Mutating a minibinder against a Chryseobacterium ferredoxin

The binder covers a surface of the target made of cysteine-bearing loops and the short helices beside them, where hydrophobic side chains lie among arginines and glutamines. The target is a 4Fe-4S ferredoxin from the Chryseobacterium group, and the binder has 63 residues, with three helices and a long loop.

Target sequence: MAEQFEKFNDMEFFVDMQRCIGCHSCEMACAECETNGETSMIHIHYVDRAETIQTTVQVCMHCEDPICANVCPADAITKDEYGIVHTADTSKCIGCANCVIGCPFGVPQIPDESAMLMMKCNMCYDRTSVGLKPMCATVCPSGALTFDTRDNVAKKRPNSTPVNRFIFGKEIVNTKVNIMMPKGSEELKVF

Starting binder: QREAPLRVLREFASLSPEERERLFDSGSPPRLPGPDDDDAPPVFADSPEEAIRILRELGFLPQ

The two are predicted to dock like this:
């Protein structure tokens, strides 16, 4: 236990969609943990249901320079010293949706119009700050979602490499969440 | 009863972390079909509440 979590700053989140079996357990666990079953902050989508059952993941990537925080007029979104971009402070959020529009990954959501408040993943901070894994990584049967050090991931999965650099046209986004790609990859060009 | 998808989960629950890694080294595991819509429970359960109970029983979620 202690050895697995002794360096919280070195822990990162890893997504390996080639391992995803499509069970949606991560969505159930996230919603149960964070919103009493109502809203998940991680979403499993399908690339093309007509042709394949291949999945993709939509979850906050915890950007190094978070656009959602930069465009928030109420300063409701902050990044801490561990690199976690926290969801909107409910006492400050005004429901303007600038963060929804600004996120290149399409992550922030306003799931309840009566509340008009933004919600997104906060890396399960209440768990990870005390050495536990995010619930989605805990529940994942196949190891498609993991919370670990880069060194351990490299030992366990030597034929792939974590990528945390994303290109959107001319914009470069660096993240604390990694997508596992074929060995030799350095970045993912989204468009 | 979701016999085939639940069997897949039970198989994964019985594996050690090392065994799970080896499974993917030799090929891809079976994939489950997705639910018909966003509000449907996962294919291994009849309701979201049942899905949570199953995940706890199998040891994927803490009590």

Every structure and binding outcome here is a computed prediction, with nothing measured. Each candidate is compared with the parent sequence, the best design so far. Mutations are always in the binder.

The first candidate is F24Q, and predicted binding deteriorates sharply. In helix 2, F24 lies against the target's R19 and S142, while the glutamine variant cannot be placed reliably. A flexible amide is probably a poor substitute for the ring's broad nonpolar face.

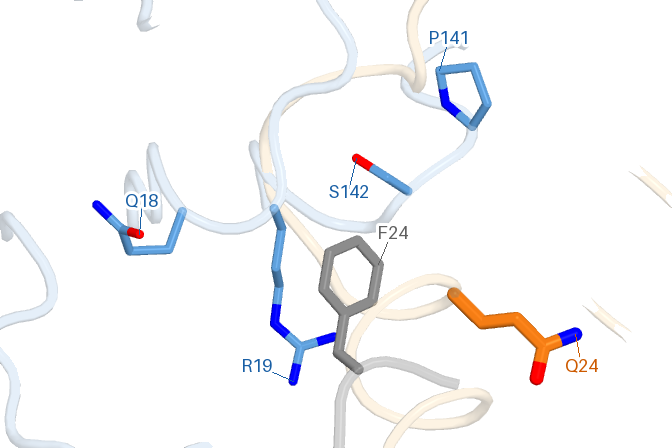
F24Q near target Q18, R19, P141 and S142, with the old side chain gray, the new one orange and target residues blue. These views use one predicted model apiece and draw its polar contacts as dashes; the text counts only contacts that most of the models share.

With P5R, the binder is predicted to bind less tightly. P5, in helix 1, has no lasting contact with the target, and the variant's placement is uncertain. The contacts do not explain the loss.

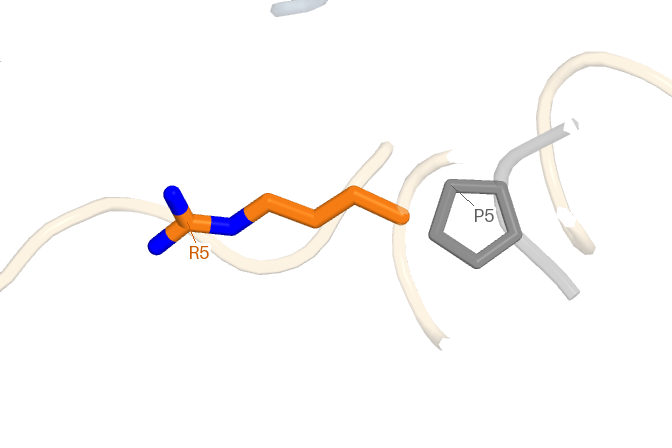
P5R, with no target residue close enough to draw.

Relative to the parent sequence, F60Q makes the modelled interaction much weaker. F60, in the tail after helix 3, covers the target's V139 and P141, and no dependable complex emerges with glutamine. These nonpolar partners offer an amide little to hydrogen bond with.

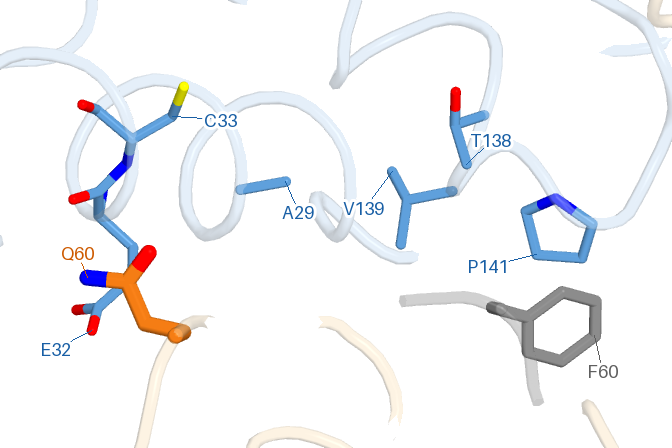
F60Q near target T138, V139 and P141.

F44T greatly weakens the predicted interaction. F44 rests on the target's C23 from the long loop, and the threonine variant has no well-defined position. A short, partly polar side chain probably cannot cover the same area.

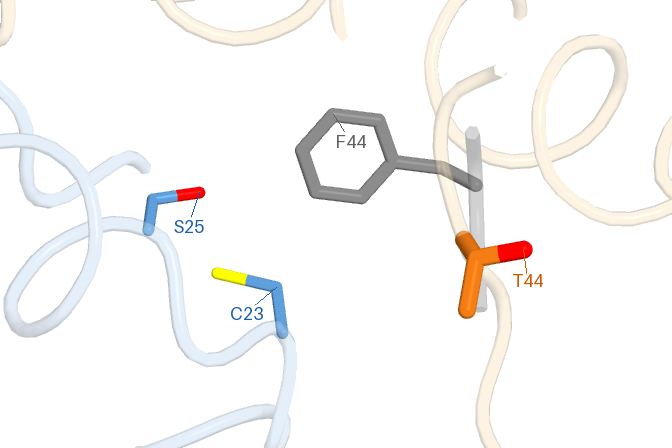
F44T near target C23 and S25.

Next comes A51F, and computed binding falls steeply. A51, in helix 3, only grazes the target's M28, and with phenylalanine the binding geometry becomes uncertain. There may be no room for a ring here.

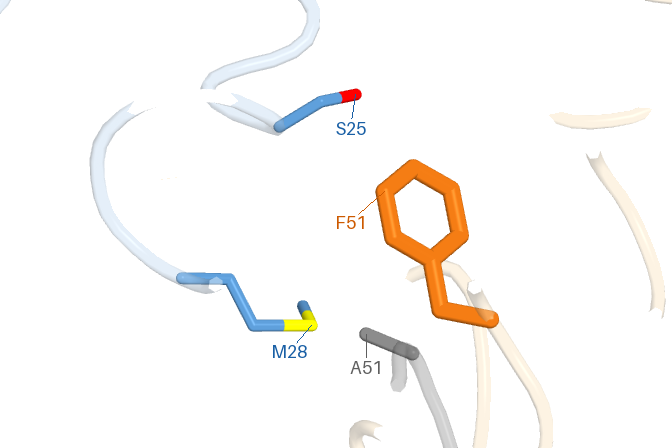
A51F near target S25 and M28.

With F44L, the binder is expected to hold the target less tightly. The ring over target C23 is gone, and again the complex is poorly defined. Leucine costs less than threonine, suggesting that hydrophobic bulk helps but that phenylalanine's size or flatness matters too.

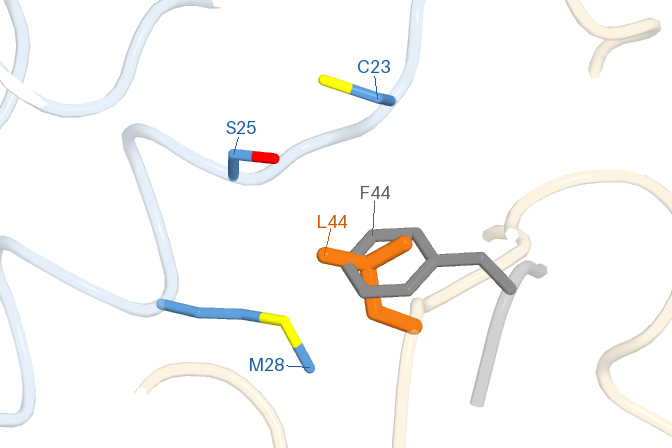
F44L near target C23, S25 and M28.

F12Y makes the predicted interaction stronger. In helix 1, F12 touches the target's I21, P141 and S142, whereas Y12 touches only I21. Binder R31 and P48 gain contacts with target I21 and M28 respectively, while binder E21 loses its salt bridge to target R157 and binder P62 leaves target M135. The hydroxyl shows no hydrogen bond to the target, so the benefit may come from a small resettling of the interface. F12Y joins the parent sequence.

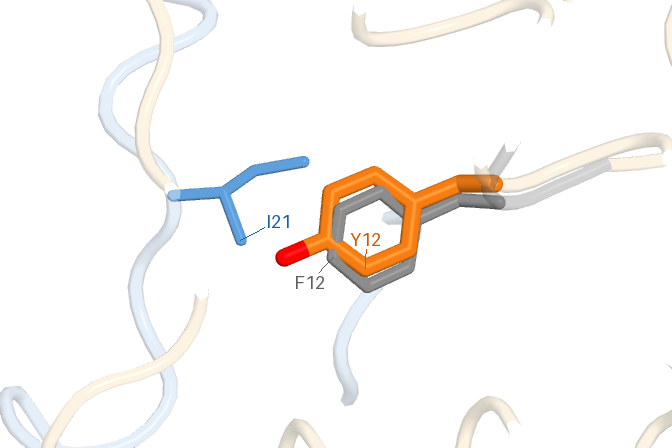
F12Y beside target I21.

The pair Y12H/E21Q greatly weakens the modelled interaction. In the parent, Y12 meets target I21, and E21 in helix 2 forms a salt bridge with target R19. The variant cannot be positioned with confidence. A more polar ring and a lost negative charge are both plausible causes, and this candidate cannot separate them.

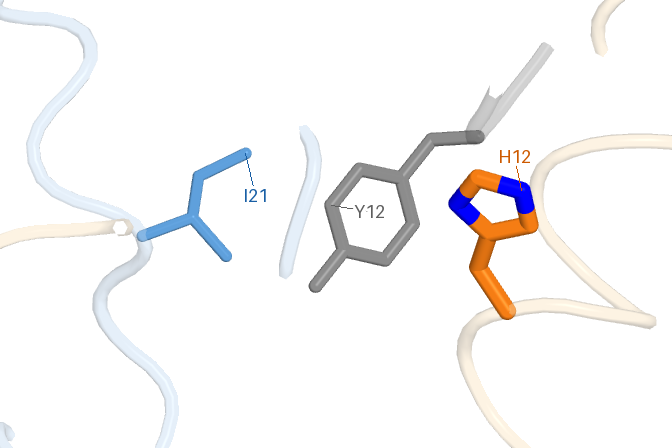
Y12H, from Y12H/E21Q, beside target I21.

P5R returns, now on the Y12 parent, and predicted binding stays about the same. Neither proline nor arginine engages the target consistently. The earlier penalty does not recur, but there is no gain to keep.

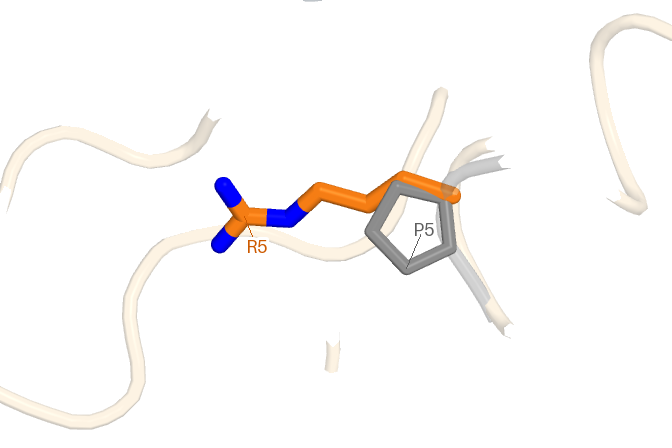
P5R, with no target residue within drawing range.

With P48A, the binder is predicted to bind more tightly. Both residues sit in helix 3 against the target's M28 and E32. Elsewhere, binder P41 now reaches target Y46, I52 reaches target V139, and L55 reaches target P141. Removing proline's ring frees a backbone NH and may let the helix seat more closely. P48A is carried forward.

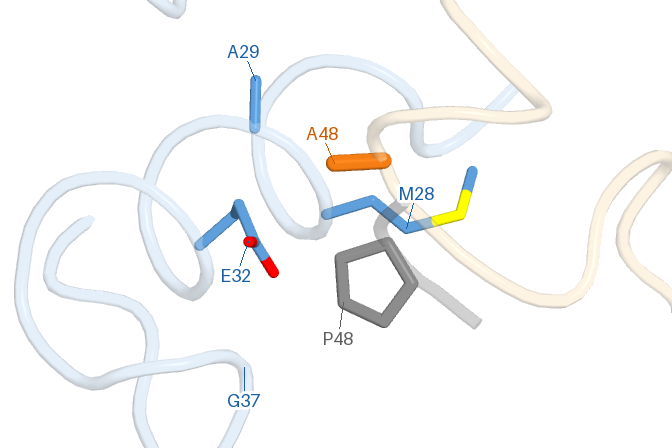
P48A near target M28, A29 and E32.

Relative to the parent sequence, Y12L/P29H makes the computed interaction stronger. L12 keeps the contact with target I21. In the loop, H29 retains proline's contacts with target R19 and I21 and adds a hydrogen bond to the backbone of C20. Nearby, binder F24 gains contact with target R19, and the D25 backbone and R31 side chain gain hydrogen bonds to target Q18. However, F24 leaves target P141, and binder F44 and A51 leave target M28. Histidine's new bond is an attractive explanation, but neither mutation is tested alone. Both enter the parent sequence.

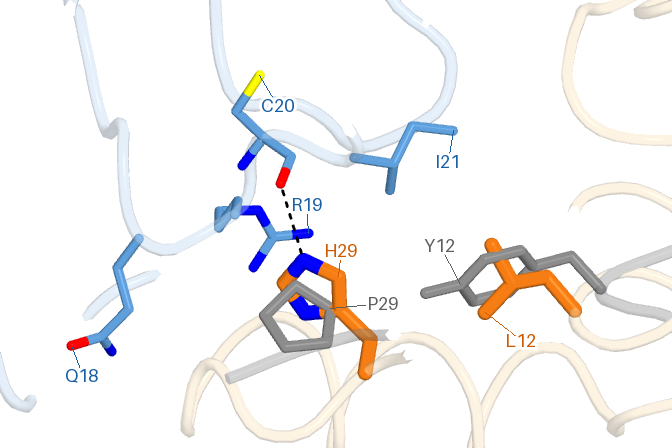
Y12L/P29H with target Q18, R19, C20 and I21 drawn.

D25H severely weakens the predicted interaction. At the end of helix 2 nearest the long loop, D25 forms a salt bridge with target R19 and a backbone hydrogen bond to Q18. The histidine variant finds no reliable placement, probably because it lacks the negative charge that complements the arginine.

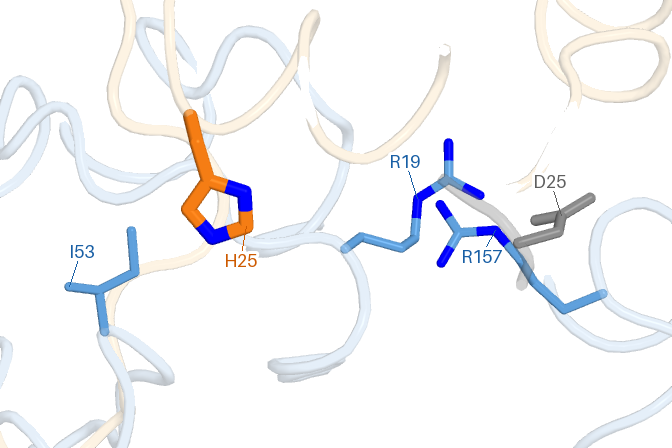
D25H near target R19, I53 and R157.

For F24S, modelled binding deteriorates sharply. F24 now spans the target's R19, I21 and S142, and serine leaves the complex unresolved. Together with the glutamine result, this suggests a need for a large hydrophobic side chain.

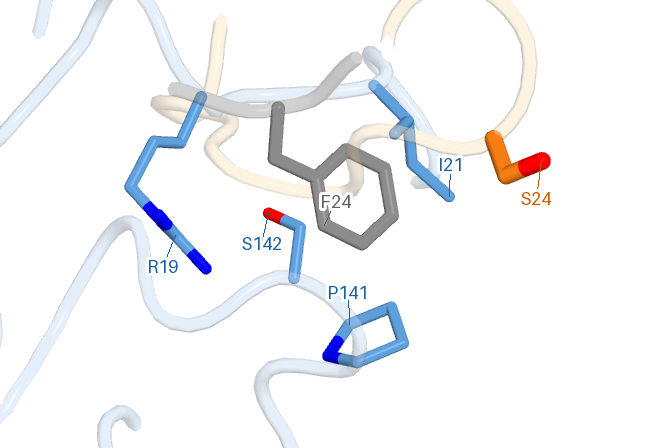
F24S near target R19, I21, P141 and S142.

With P35R, the binder is expected to bind far less tightly. In the parent's loop, P35 leans on target Y46, whereas R35 instead makes a backbone hydrogen bond to target R49. Binder D37 loses its own bond to R49, R31 loses its bond to target Q54, and L32 loses side-chain contact with target I21. Proline may hold this loop in shape, and a positive charge near R49 may also be unwelcome.

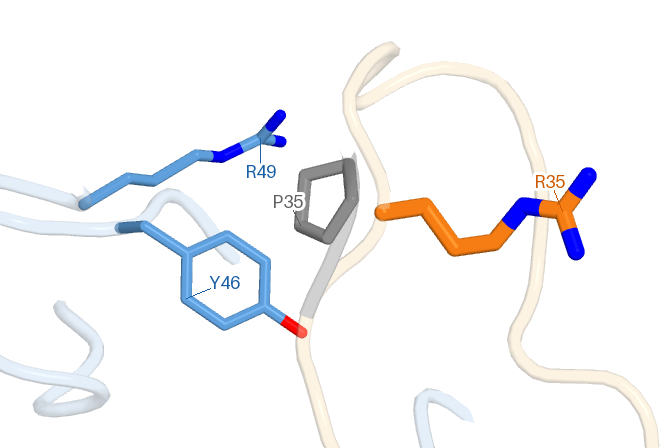
P35R near target Y46 and R49.

H29L/R31F makes the predicted interaction much weaker. L29 only brushes target Q18, R19 and C20. R31 had hydrogen bonded to target Q54 and the backbones of Q18 and C20 while touching I21 and I53, but F31 keeps only I53. Binder D25 and D37 also lose their backbone bonds, and P35 leaves target Y46. Neither new side chain can donate a hydrogen bond, which likely undoes the network, though their separate effects are unknown.

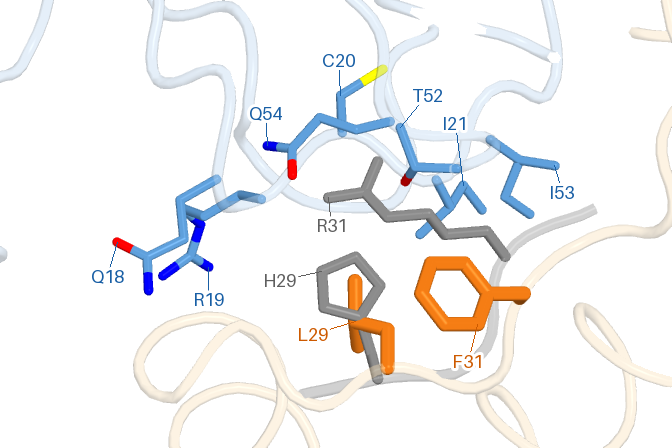
H29L/R31F near target Q18, R19, C20, I21, I53 and Q54.

D37E leaves the computed interaction essentially alone. Either acid hydrogen bonds to target R49 through its backbone, which may be why the extra length matters little. The parent keeps D37.

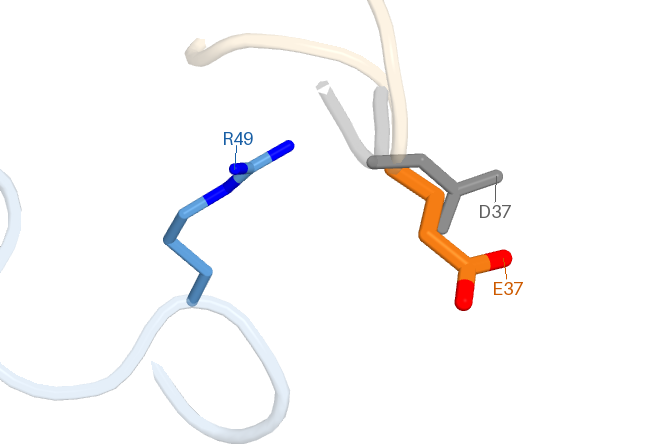
D37E beside target R49.

With S26T/D37N, predicted binding drops steeply. In helix 2, threonine skims target Q18 just as serine does, while N37 no longer holds R49. The binder shifts, losing the bonds from D25 to target Q18 and H29 to target C20, along with P41's contact with target H24. Lost charge at 37 or a branched side chain at 26 could be responsible.

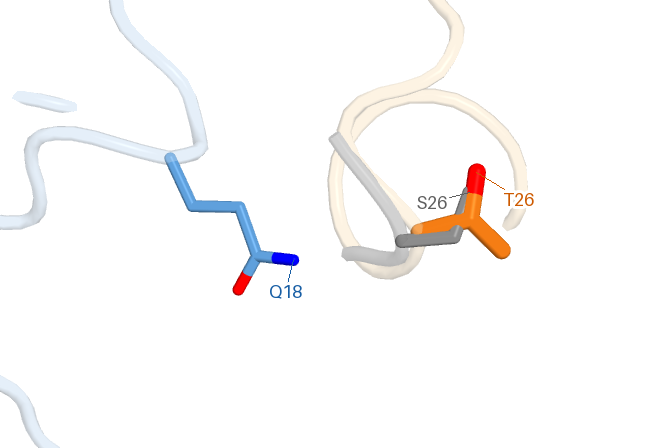
S26T, from S26T/D37N, beside target Q18.

The best design carries F12L/P29H/P48A. It is predicted to bind far better than the starting binder, with a confidently modelled interface.

Final binder: QREAPLRVLRELASLSPEERERLFDSGSHPRLPGPDDDDAPPVFADSAEEAIRILRELGFLPQ

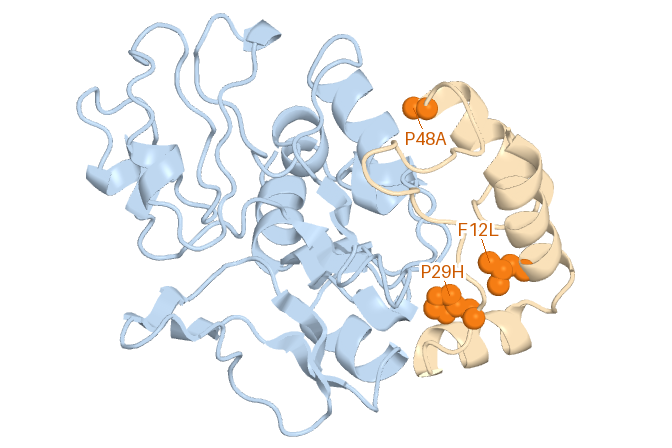
The final complex, with the target pale blue, the binder pale orange and side chains that differ from the start as orange spheres.

The predictions favor a binder that combines hydrophobic cover with precise polar contacts. Phenylalanine is preferred at 24 against target R19, I21 and S142, at 44 against C23, and at 60 against P141. Binder L12 and L32 meet target I21, while I52, L55 and L61 cover the target's V139 and P141 patch. Near target M28, alanine is favored over proline at 48 and over phenylalanine at 51.

On the polar side, the models favor acids at 21 and 25 facing target R19, and the hydrogen bond donors H29 and R31 along the backbone of target Q18 to C20, although of these only D25 is mutated alone. Proline suits 35 beside target Y46, and either acid suits 37 beside R49. The changes to avoid are polar replacements for the phenylalanines at 24, 44 and 60, added bulk at 51, arginine at 35, and combinations that strip the loop's donors or neutralize the acids near the target's arginines.